Biochemist: A tryptophan near the start of the target's chain marks one end of this site, with a cluster of arginines farther along. The target is a DNA-binding MarR family transcriptional regulator from Alphaproteobacteria: MARMEQLAWDIGETSHALRRAFDRRAAELGITRAQWRVLARLDLQPGQRQVDLAERMDIEPITLCRIVDKLEEANLVERRRDPGDRRAWQLYLSDSAAPLVTKLHALADRFSAEIFGSLDRAEVERTRALLATIRNNITGLAPVAKASA

The starting design is a 63-residue minibinder: PLSKYSPEYLFLVYNGDSFFGFFYNLAVAILSPEGSADDIDAVDELSEQLEDEFFEELRRARR

Co-folded model of the target and the binder:
């Protein structure tokens, strides 16, 4: 019980620390942490509806609207009417955003090398295997009709 | 499409950050009680400070 509680705490704290450290690095590109998240999500999934993106980011629609206004003013994002729902906006990266997105990819690669590059590969693979076992145990709680293999 | 992106980039993007949203919404409530978010740059700065302070307090309490 005590060891399981400490491990779950360590997983959560490590995940949060990774995200916050990357936020600080991304700020050096001259954009806010909200802005880089919007740009990165549109890089991966162009044409997302503005309301759906707000839900994925767990922020109010009006708040995302303000963030997107800033990105549109900076010529980084474009709004287009959803042809299937004229009350909705779809969001796209502008061509002007491509250099910044390229910098975000490079930053993520350098960040990964800085954090993980000195770790022993065998220990990394063992850690990955333990985390995979934990995820499999969690998944195995649900099914009743099939025995765990 | 997704295969050209590093796993670390995908993690940073797709692992929804409920802490990001929570502290962002809290900063809006503090700075814009009507929920207008008129000064989004100030919201961003405050949300970052609130999140950092919260997790620092958690680390101290764990010791």
């Amino acid at each position: 019980m005590a060891r399981m509680e400490q491990l779950a705490w360590d997983i959560g704290e490590t995940s949060h620390a990774l995200r916050r450290a990357f936020d600080r690095r991304a700020a050096e590109l001259g954009i806010t942490r909200a802005q880089w998240r919007v740009l990165a999500r549109l890089d991966l999934q162009p044409g997302q509806r503005q309301v759906d993106l707000a839900e994925r980011m767990d922020i109010e629609p009006i708040t995302l609207c303000r963030i997107v206004d800033k990105l549109e003013e900076a010529n980084l994002v474009e709004r287009r009417r959803d042809p299937g729902d004229r009350r909705a906006w779809q969001l796209y990266l502008s061509d002007s955003a491509a250099p910044l997105v390229t910098k975000l990819h490079a930053l993520a690669d350098r960040f990964s090398a800085e954090i993980f590059g000195s770790l022993d590969r065998a220990e990394v693979e063992r850690t990955r295997a333990l985390l995979a076992t934990i995820r499999n145990n969690i998944t195995g709680l649900a099914p009743v009709a099939k025995a765990s293999a | 499409p997704l295969s050209k992106y590093s796993p670390e980039y995908l993690f940073l993007v797709y692992n929804g950050d409920s802490f990001f949203g929570f502290f962002y919404n809290l900063a809006v409530a503090i700075l814009s009680p009507e929920g207008s978010a008129d000064d989004i740059d100030a919201v961003d700065e405050l949300s970052e400070q609130l999140e950092d302070e919260f997790f620092e307090e958690l680390r101290r309490a764990r010791r």

How does it sit?

Structural biologist: Its first helix lies against the target's Phe22, Leu44 and Ala108, its second against Ala34 and Ile67, and its third runs past Arg33, Arg20 and His16 to that tryptophan, Trp9. All structures and binding outcomes here are computed, with nothing measured in an assay.

Biochemist: The binder's Phe19, in helix 2, only grazes the target's His16. How does Phe19 to Ile affect the favourability of binding?

Structural biologist: It is predicted to be essentially unaffected. Isoleucine brushes the target's Arg19 instead, so the ring seems to contribute little. The starting sequence remains the working design.

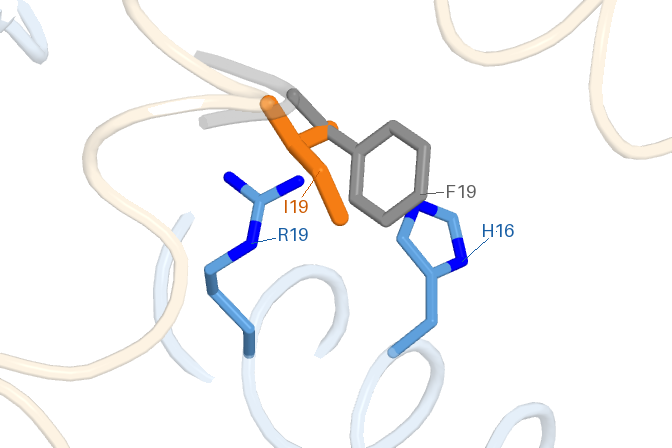
Phe19 to Ile near the target's His16 and Arg19, with the old side chain gray, the new one orange and target residues blue. Throughout, dashed lines are the polar contacts of just the one model drawn; only those that persist from model to model count as bonds in the text.

Biochemist: Take Phe20 to His, Tyr24 to Ala and Ala37 to Leu. In helix 2, Phe20 rests on the target's Arg33, Ala34, Arg37 and Met57, and Tyr24 on its Ala34, Ile59, Thr63 and Ile67. Ala37, in a loop, skims its Thr63 and Arg66. Is binding better, or not?

Structural biologist: It's predicted to be far worse, with no reliable placement of the binder. Losing the two large aromatics' packing is a plausible cause, but no single mutation can be blamed.

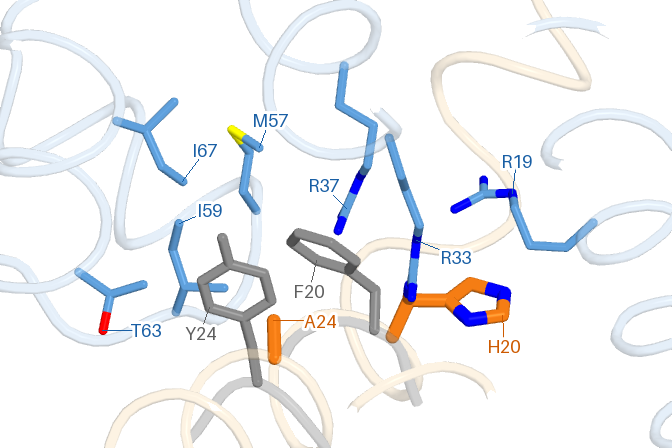
Phe20 to His and Tyr24 to Ala, with target residues including Arg33, Arg37, Met57 and Ile67.

Biochemist: Would Tyr14 to Met, Gly16 to Asp and Gly21 to Ala be a gain or a loss? Tyr14, in helix 1, contacts the target's Leu44. Gly16, in the following loop, grazes its Arg19, and Gly21, in helix 2, its Met57, Asp58 and Ile59.

Structural biologist: A predicted gain, and this becomes the working design. Met14 keeps the Leu44 contact, Asp16 makes a backbone hydrogen bond with the target's Arg19, and Ala21 settles against its Asp58. Alanine also suits a helix better than glycine, though the credit can't be divided.

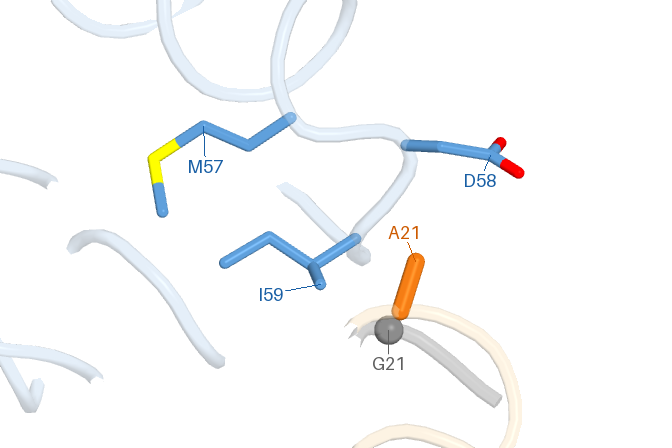
Gly21 to Ala beside the target's Met57, Asp58 and Ile59.

Biochemist: With Ala21 against the target's Asp58, what does Ala21 to Leu do to binding?

Structural biologist: Its computed favourability goes down. Leucine meets the target's Met57 instead, and the binder's Ser36 and Asp41 lose their bonds to the target's Arg66 and Lys70. The extra bulk may shift the binder.

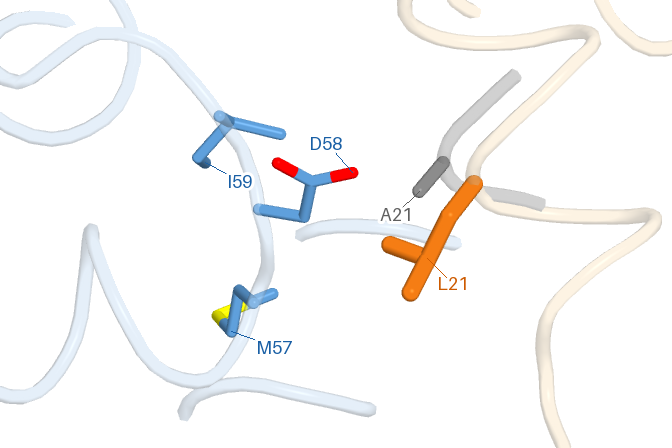
Ala21 to Leu beside the target's Met57, Asp58 and Ile59.

Biochemist: Is binding better after Ala21 to Arg, at that same contact with Asp58?

Structural biologist: No, it's modelled as worse. Arginine reaches the target's Met57 and Asp58 but forms no salt bridge, and the binder's Ser36 again loses its hydrogen bond. Both larger residues fare poorly, suggesting limited room, so alanine stays.

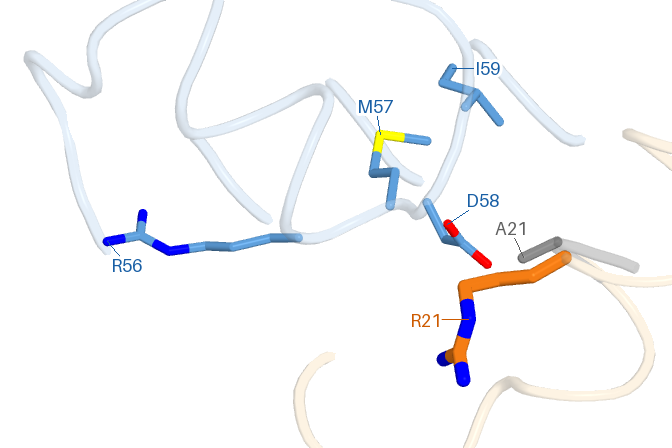
Ala21 to Arg among the target's Arg56, Met57, Asp58 and Ile59.

Biochemist: Consider Val13 to Gly, Asp17 to Glu and Glu48 to Leu. Val13, in helix 1, touches the target's Ala40, Arg41 and Leu44. The loop residue Asp17 pairs with its Arg19 and Arg37, while Glu48, in helix 3, lies against its Arg33 and pairs with its Arg20. Gain or loss?

Structural biologist: A predicted loss. Gly13 keeps only a backbone hydrogen bond, now with the target's Arg37, Glu17 switches to its Arg41, and Leu48 cannot form a salt bridge. Any of these could contribute.

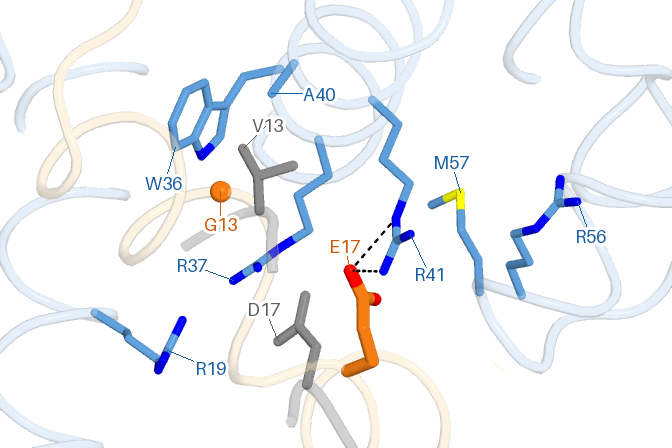
Val13 to Gly and Asp17 to Glu, with target residues including Arg19, Arg37, Ala40 and Arg41.

Biochemist: Glu8, in helix 1, hydrogen-bonds to the target's Ser112. How does Glu8 to Met affect binding?

Structural biologist: The predicted favourability goes up. Methionine trades that bond for contact with the target's Ala108, Phe111, Ser112 and Phe116. This largely nonpolar patch probably suits a flexible, greasy side chain better than a carboxylate. Met8 joins the working design.

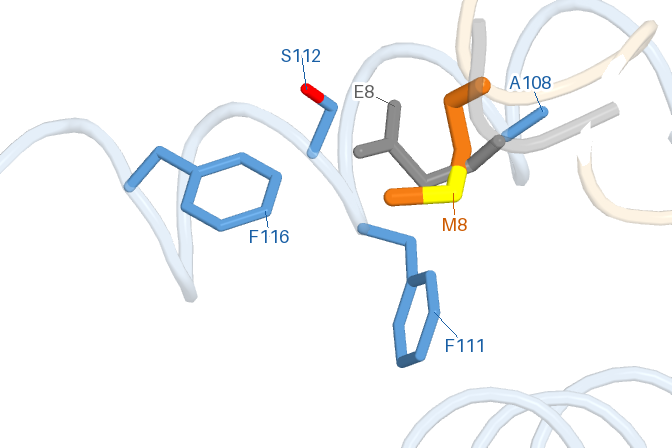
Glu8 to Met with the target's Ala108, Phe111, Ser112 and Phe116.

Biochemist: What about Asn15 to Ser, Phe19 to Arg and Ala42 to Leu? Asn15, in the loop after helix 1, has a backbone hydrogen bond with the target's Arg19. Neither Phe19 nor Ala42, in helix 3, touches the target consistently. Better, or not?

Structural biologist: Far worse, by prediction, and the binder's position is too uncertain to read contacts. A new positive charge near the target's arginines is one suspect, but this variant can't isolate it.

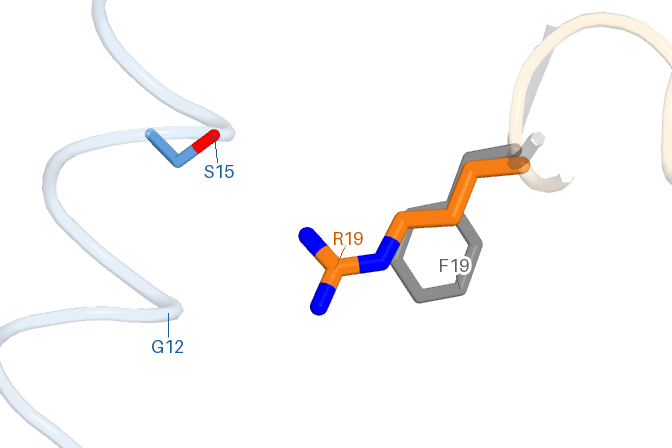
Phe19 to Arg near the target's Gly12 and Ser15.

Biochemist: Would Leu12 to Phe, Phe19 to Arg and Phe55 to Tyr be a gain or a loss? Leu12, in helix 1, contacts the target's Phe22 and Trp36 and has a backbone bond with its Arg19. Phe19 has no regular partner, and Phe55, in helix 3, leans on the target's His16.

Structural biologist: A computed loss. Phe12 reaches the target's Leu18 and Phe111, while the binder's Met8 loses Ala108 and Phe111. Tyr55 stays on His16. The new arginine pairs with the target's Asp23 but sits near its Arg19, Arg33 and Arg37, so repulsion may contribute.

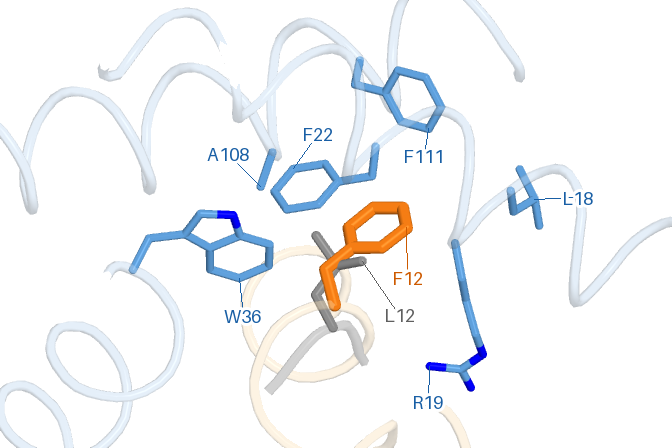
Leu12 to Phe, with target residues including Leu18, Phe22, Trp36 and Phe111.

Biochemist: How does binding respond to Leu12 to Phe alone, at that spot by the target's Phe22 and Trp36?

Structural biologist: It is predicted to stay about level. The ring keeps leucine's contacts and adds the target's Leu18 and Phe111. The pocket apparently accepts either hydrophobic residue without rewarding extra size, and leucine stays.

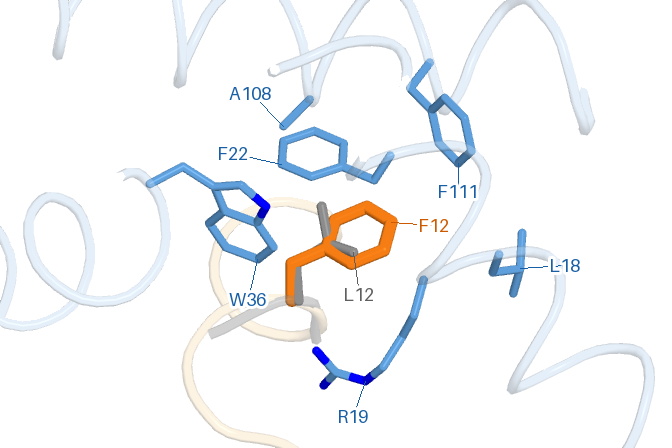
Leu12 to Phe among the target's Leu18, Arg19, Phe22, Trp36, Ala108 and Phe111.

Biochemist: Is binding better after Glu48 to Leu alone, where the glutamate lies against the target's Arg33 and pairs with its Arg20?

Structural biologist: No, the prediction is worse. Leucine still touches both arginines, but the salt bridge is gone. The charge probably matters here beyond simply filling space.

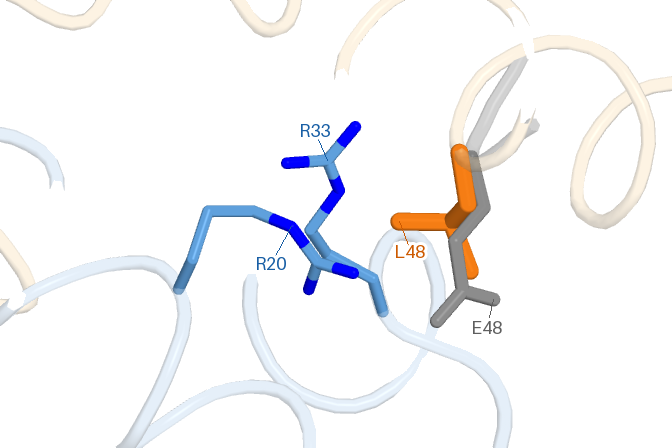
Glu48 to Leu with the target's Arg20 and Arg33.

Biochemist: Take Asn15 to Leu, Val28 to Tyr and Asp52 to Gln. Asn15 has its backbone bond with the target's Arg19, Val28 in helix 2 skims its Thr63, and Asp52 in helix 3 pairs with its Arg20. Gain or loss?

Structural biologist: A modelled loss. Leu15 keeps the backbone bond and Tyr28 reaches the target's Glu60 and Ile62, but Gln52 hardly meets Arg20. Losing another salt bridge to that arginine may be responsible, though the mutations aren't separated.

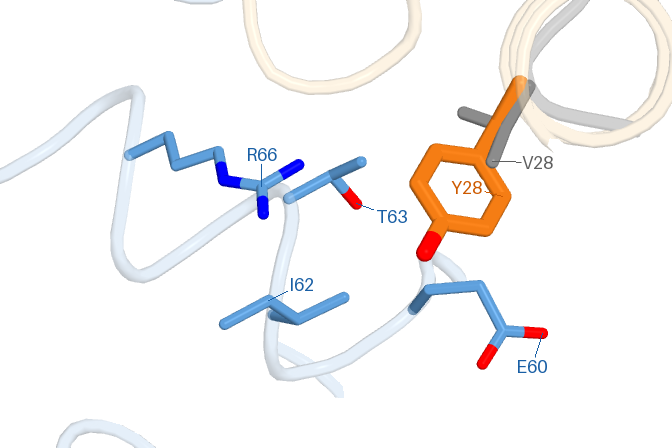
Val28 to Tyr near the target's Glu60, Ile62, Thr63 and Arg66.

Biochemist: Phe19 makes no lasting contact with the target. What does Phe19 to Arg do by itself?

Structural biologist: Predicted favourability drops sharply. The new arginine sits near the target's Arg19, which loses its backbone hydrogen bonds with the binder's Phe11, Leu12 and Asp16. Since isoleucine is tolerated, charge repulsion is a likelier cause than losing the ring.

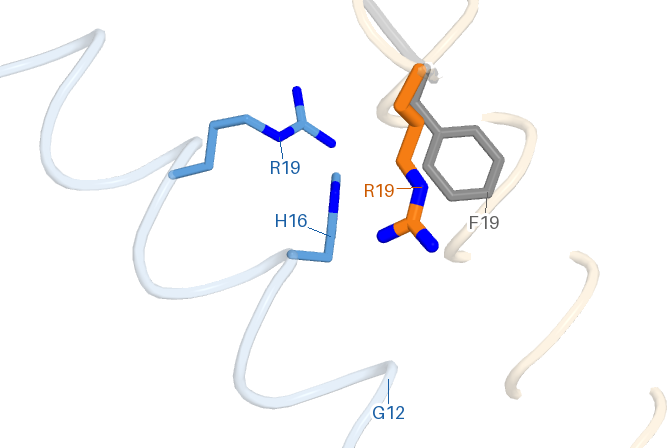
Phe19 to Arg near the target's Gly12, His16 and Arg19.

Biochemist: Phe55 leans on the target's His16. Is binding better after just Phe55 to Tyr?

Structural biologist: It's computed to be worse. Tyrosine keeps that contact, and the distant binder residue Phe11 loses a backbone bond with the target's Arg19. The contacts don't really explain why an added hydroxyl hurts.

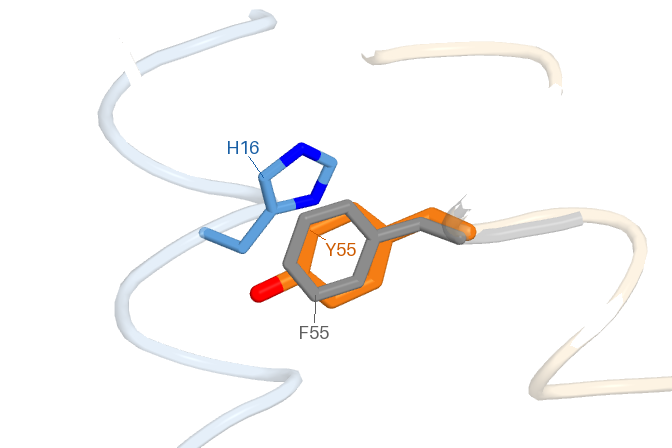
Phe55 to Tyr beside the target's His16.

Biochemist: Arg62, in helix 3, lies on the target's Trp9, hydrogen-bonds to its Gln6 and pairs with its Glu13. Would Arg62 to His be a gain or a loss?

Structural biologist: Neither, by prediction. Histidine keeps Trp9 and Gln6 and touches the target's Met1, while the binder's Arg59 pairs with Glu13, perhaps compensating. The working design keeps arginine.

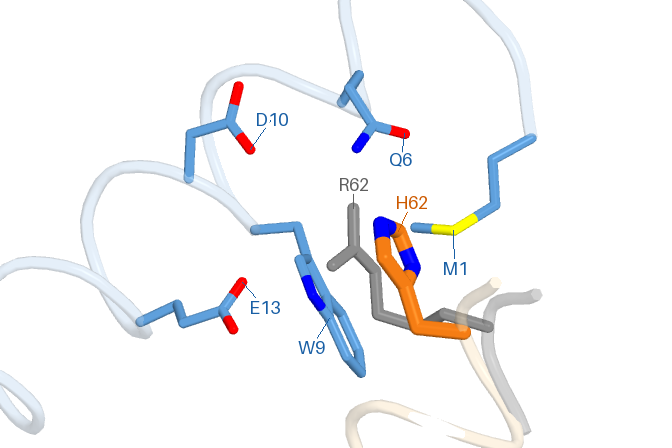
Arg62 to His with the target's Met1, Gln6, Trp9, Asp10 and Glu13.

Biochemist: Asn15 meets the target's Arg19 through a backbone bond. How does Asn15 to Ser alone affect binding?

Structural biologist: The predicted favourability goes up, and Ser15 enters the working design. Serine hydrogen-bonds to that arginine through its side chain, probably because its short hydroxyl is well placed. So serine is unlikely to explain the earlier variant's steep decline.

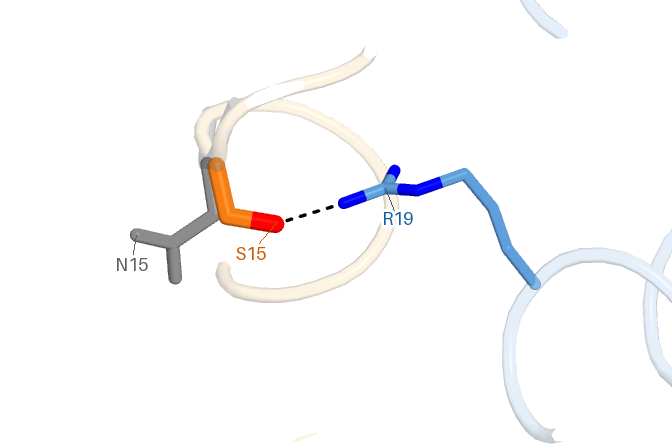
Asn15 to Ser beside the target's Arg19.

Biochemist: Combine Leu12 to Phe, Phe19 to Arg and Glu48 to Leu. Leu12 contacts the target's Arg19, Phe22 and Trp36, Phe19 has no steady partner, and Glu48 pairs with the target's Arg20. Better, or not?

Structural biologist: Far worse, in the prediction. Phe12 again reaches the target's Leu18 and Phe111, but the new arginine sits near its Arg19, and Leu48 forfeits the salt bridge. Both of those mutations are unfavourable alone and probably contribute here.

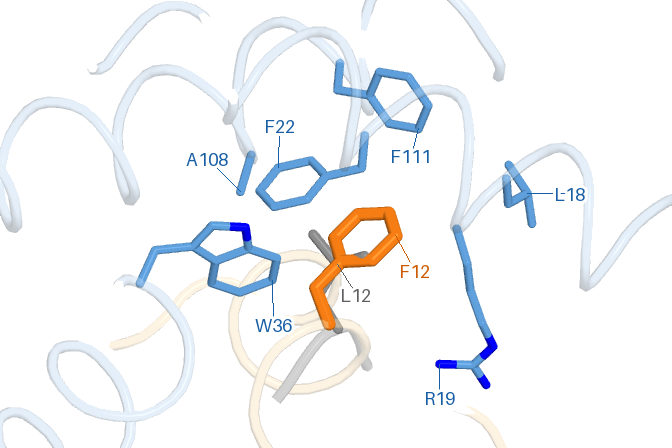
Leu12 to Phe, with target residues including Leu18, Arg19, Phe22 and Phe111.

Biochemist: Which design is best overall?

Structural biologist: The one carrying Glu8 to Met, Tyr14 to Met, Asn15 to Ser, Gly16 to Asp and Gly21 to Ala. It is predicted to bind far better than the start, with a confidently modelled interface: PLSKYSPMYLFLVMSDDSFFAFFYNLAVAILSPEGSADDIDAVDELSEQLEDEFFEELRRARR

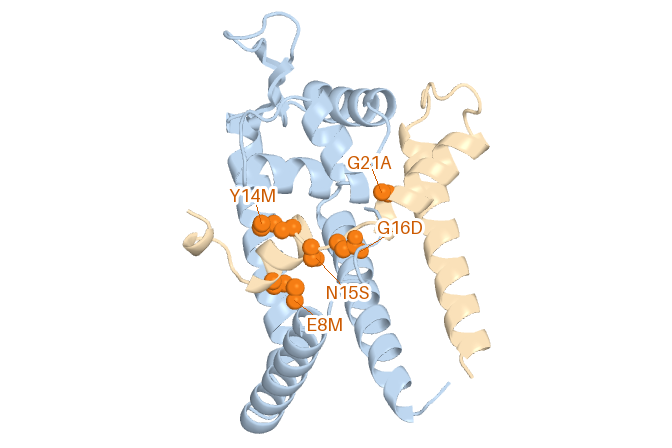
The final complex, with the target pale blue, the binder pale orange and side chains that differ from the start as orange spheres.

Biochemist: What does this target want from a binder?

Structural biologist: The predictions favor a nonpolar face on helix 1: Met8 against the target's Phe111 and Phe116, leucine or phenylalanine at 12 by its Phe22, and Tyr9 and Val13 by its Leu44. The aromatics Phe20 and Tyr24 appear to anchor helix 2, though neither is changed alone, and position 21 is best kept small.

The target's arginines seem to want polar or acidic partners: Ser15 and Asp17 for its Arg19, and Glu48 and probably Asp52 for its Arg20. Phe55 covers the target's His16, and either arginine or histidine at 62 can cover its Trp9.

The predictions argue against bulk at binder position 21, leucine at 48, tyrosine at 55 and, most strongly, arginine at 19, where a residue with little direct contact still lies close to the target's positive charge.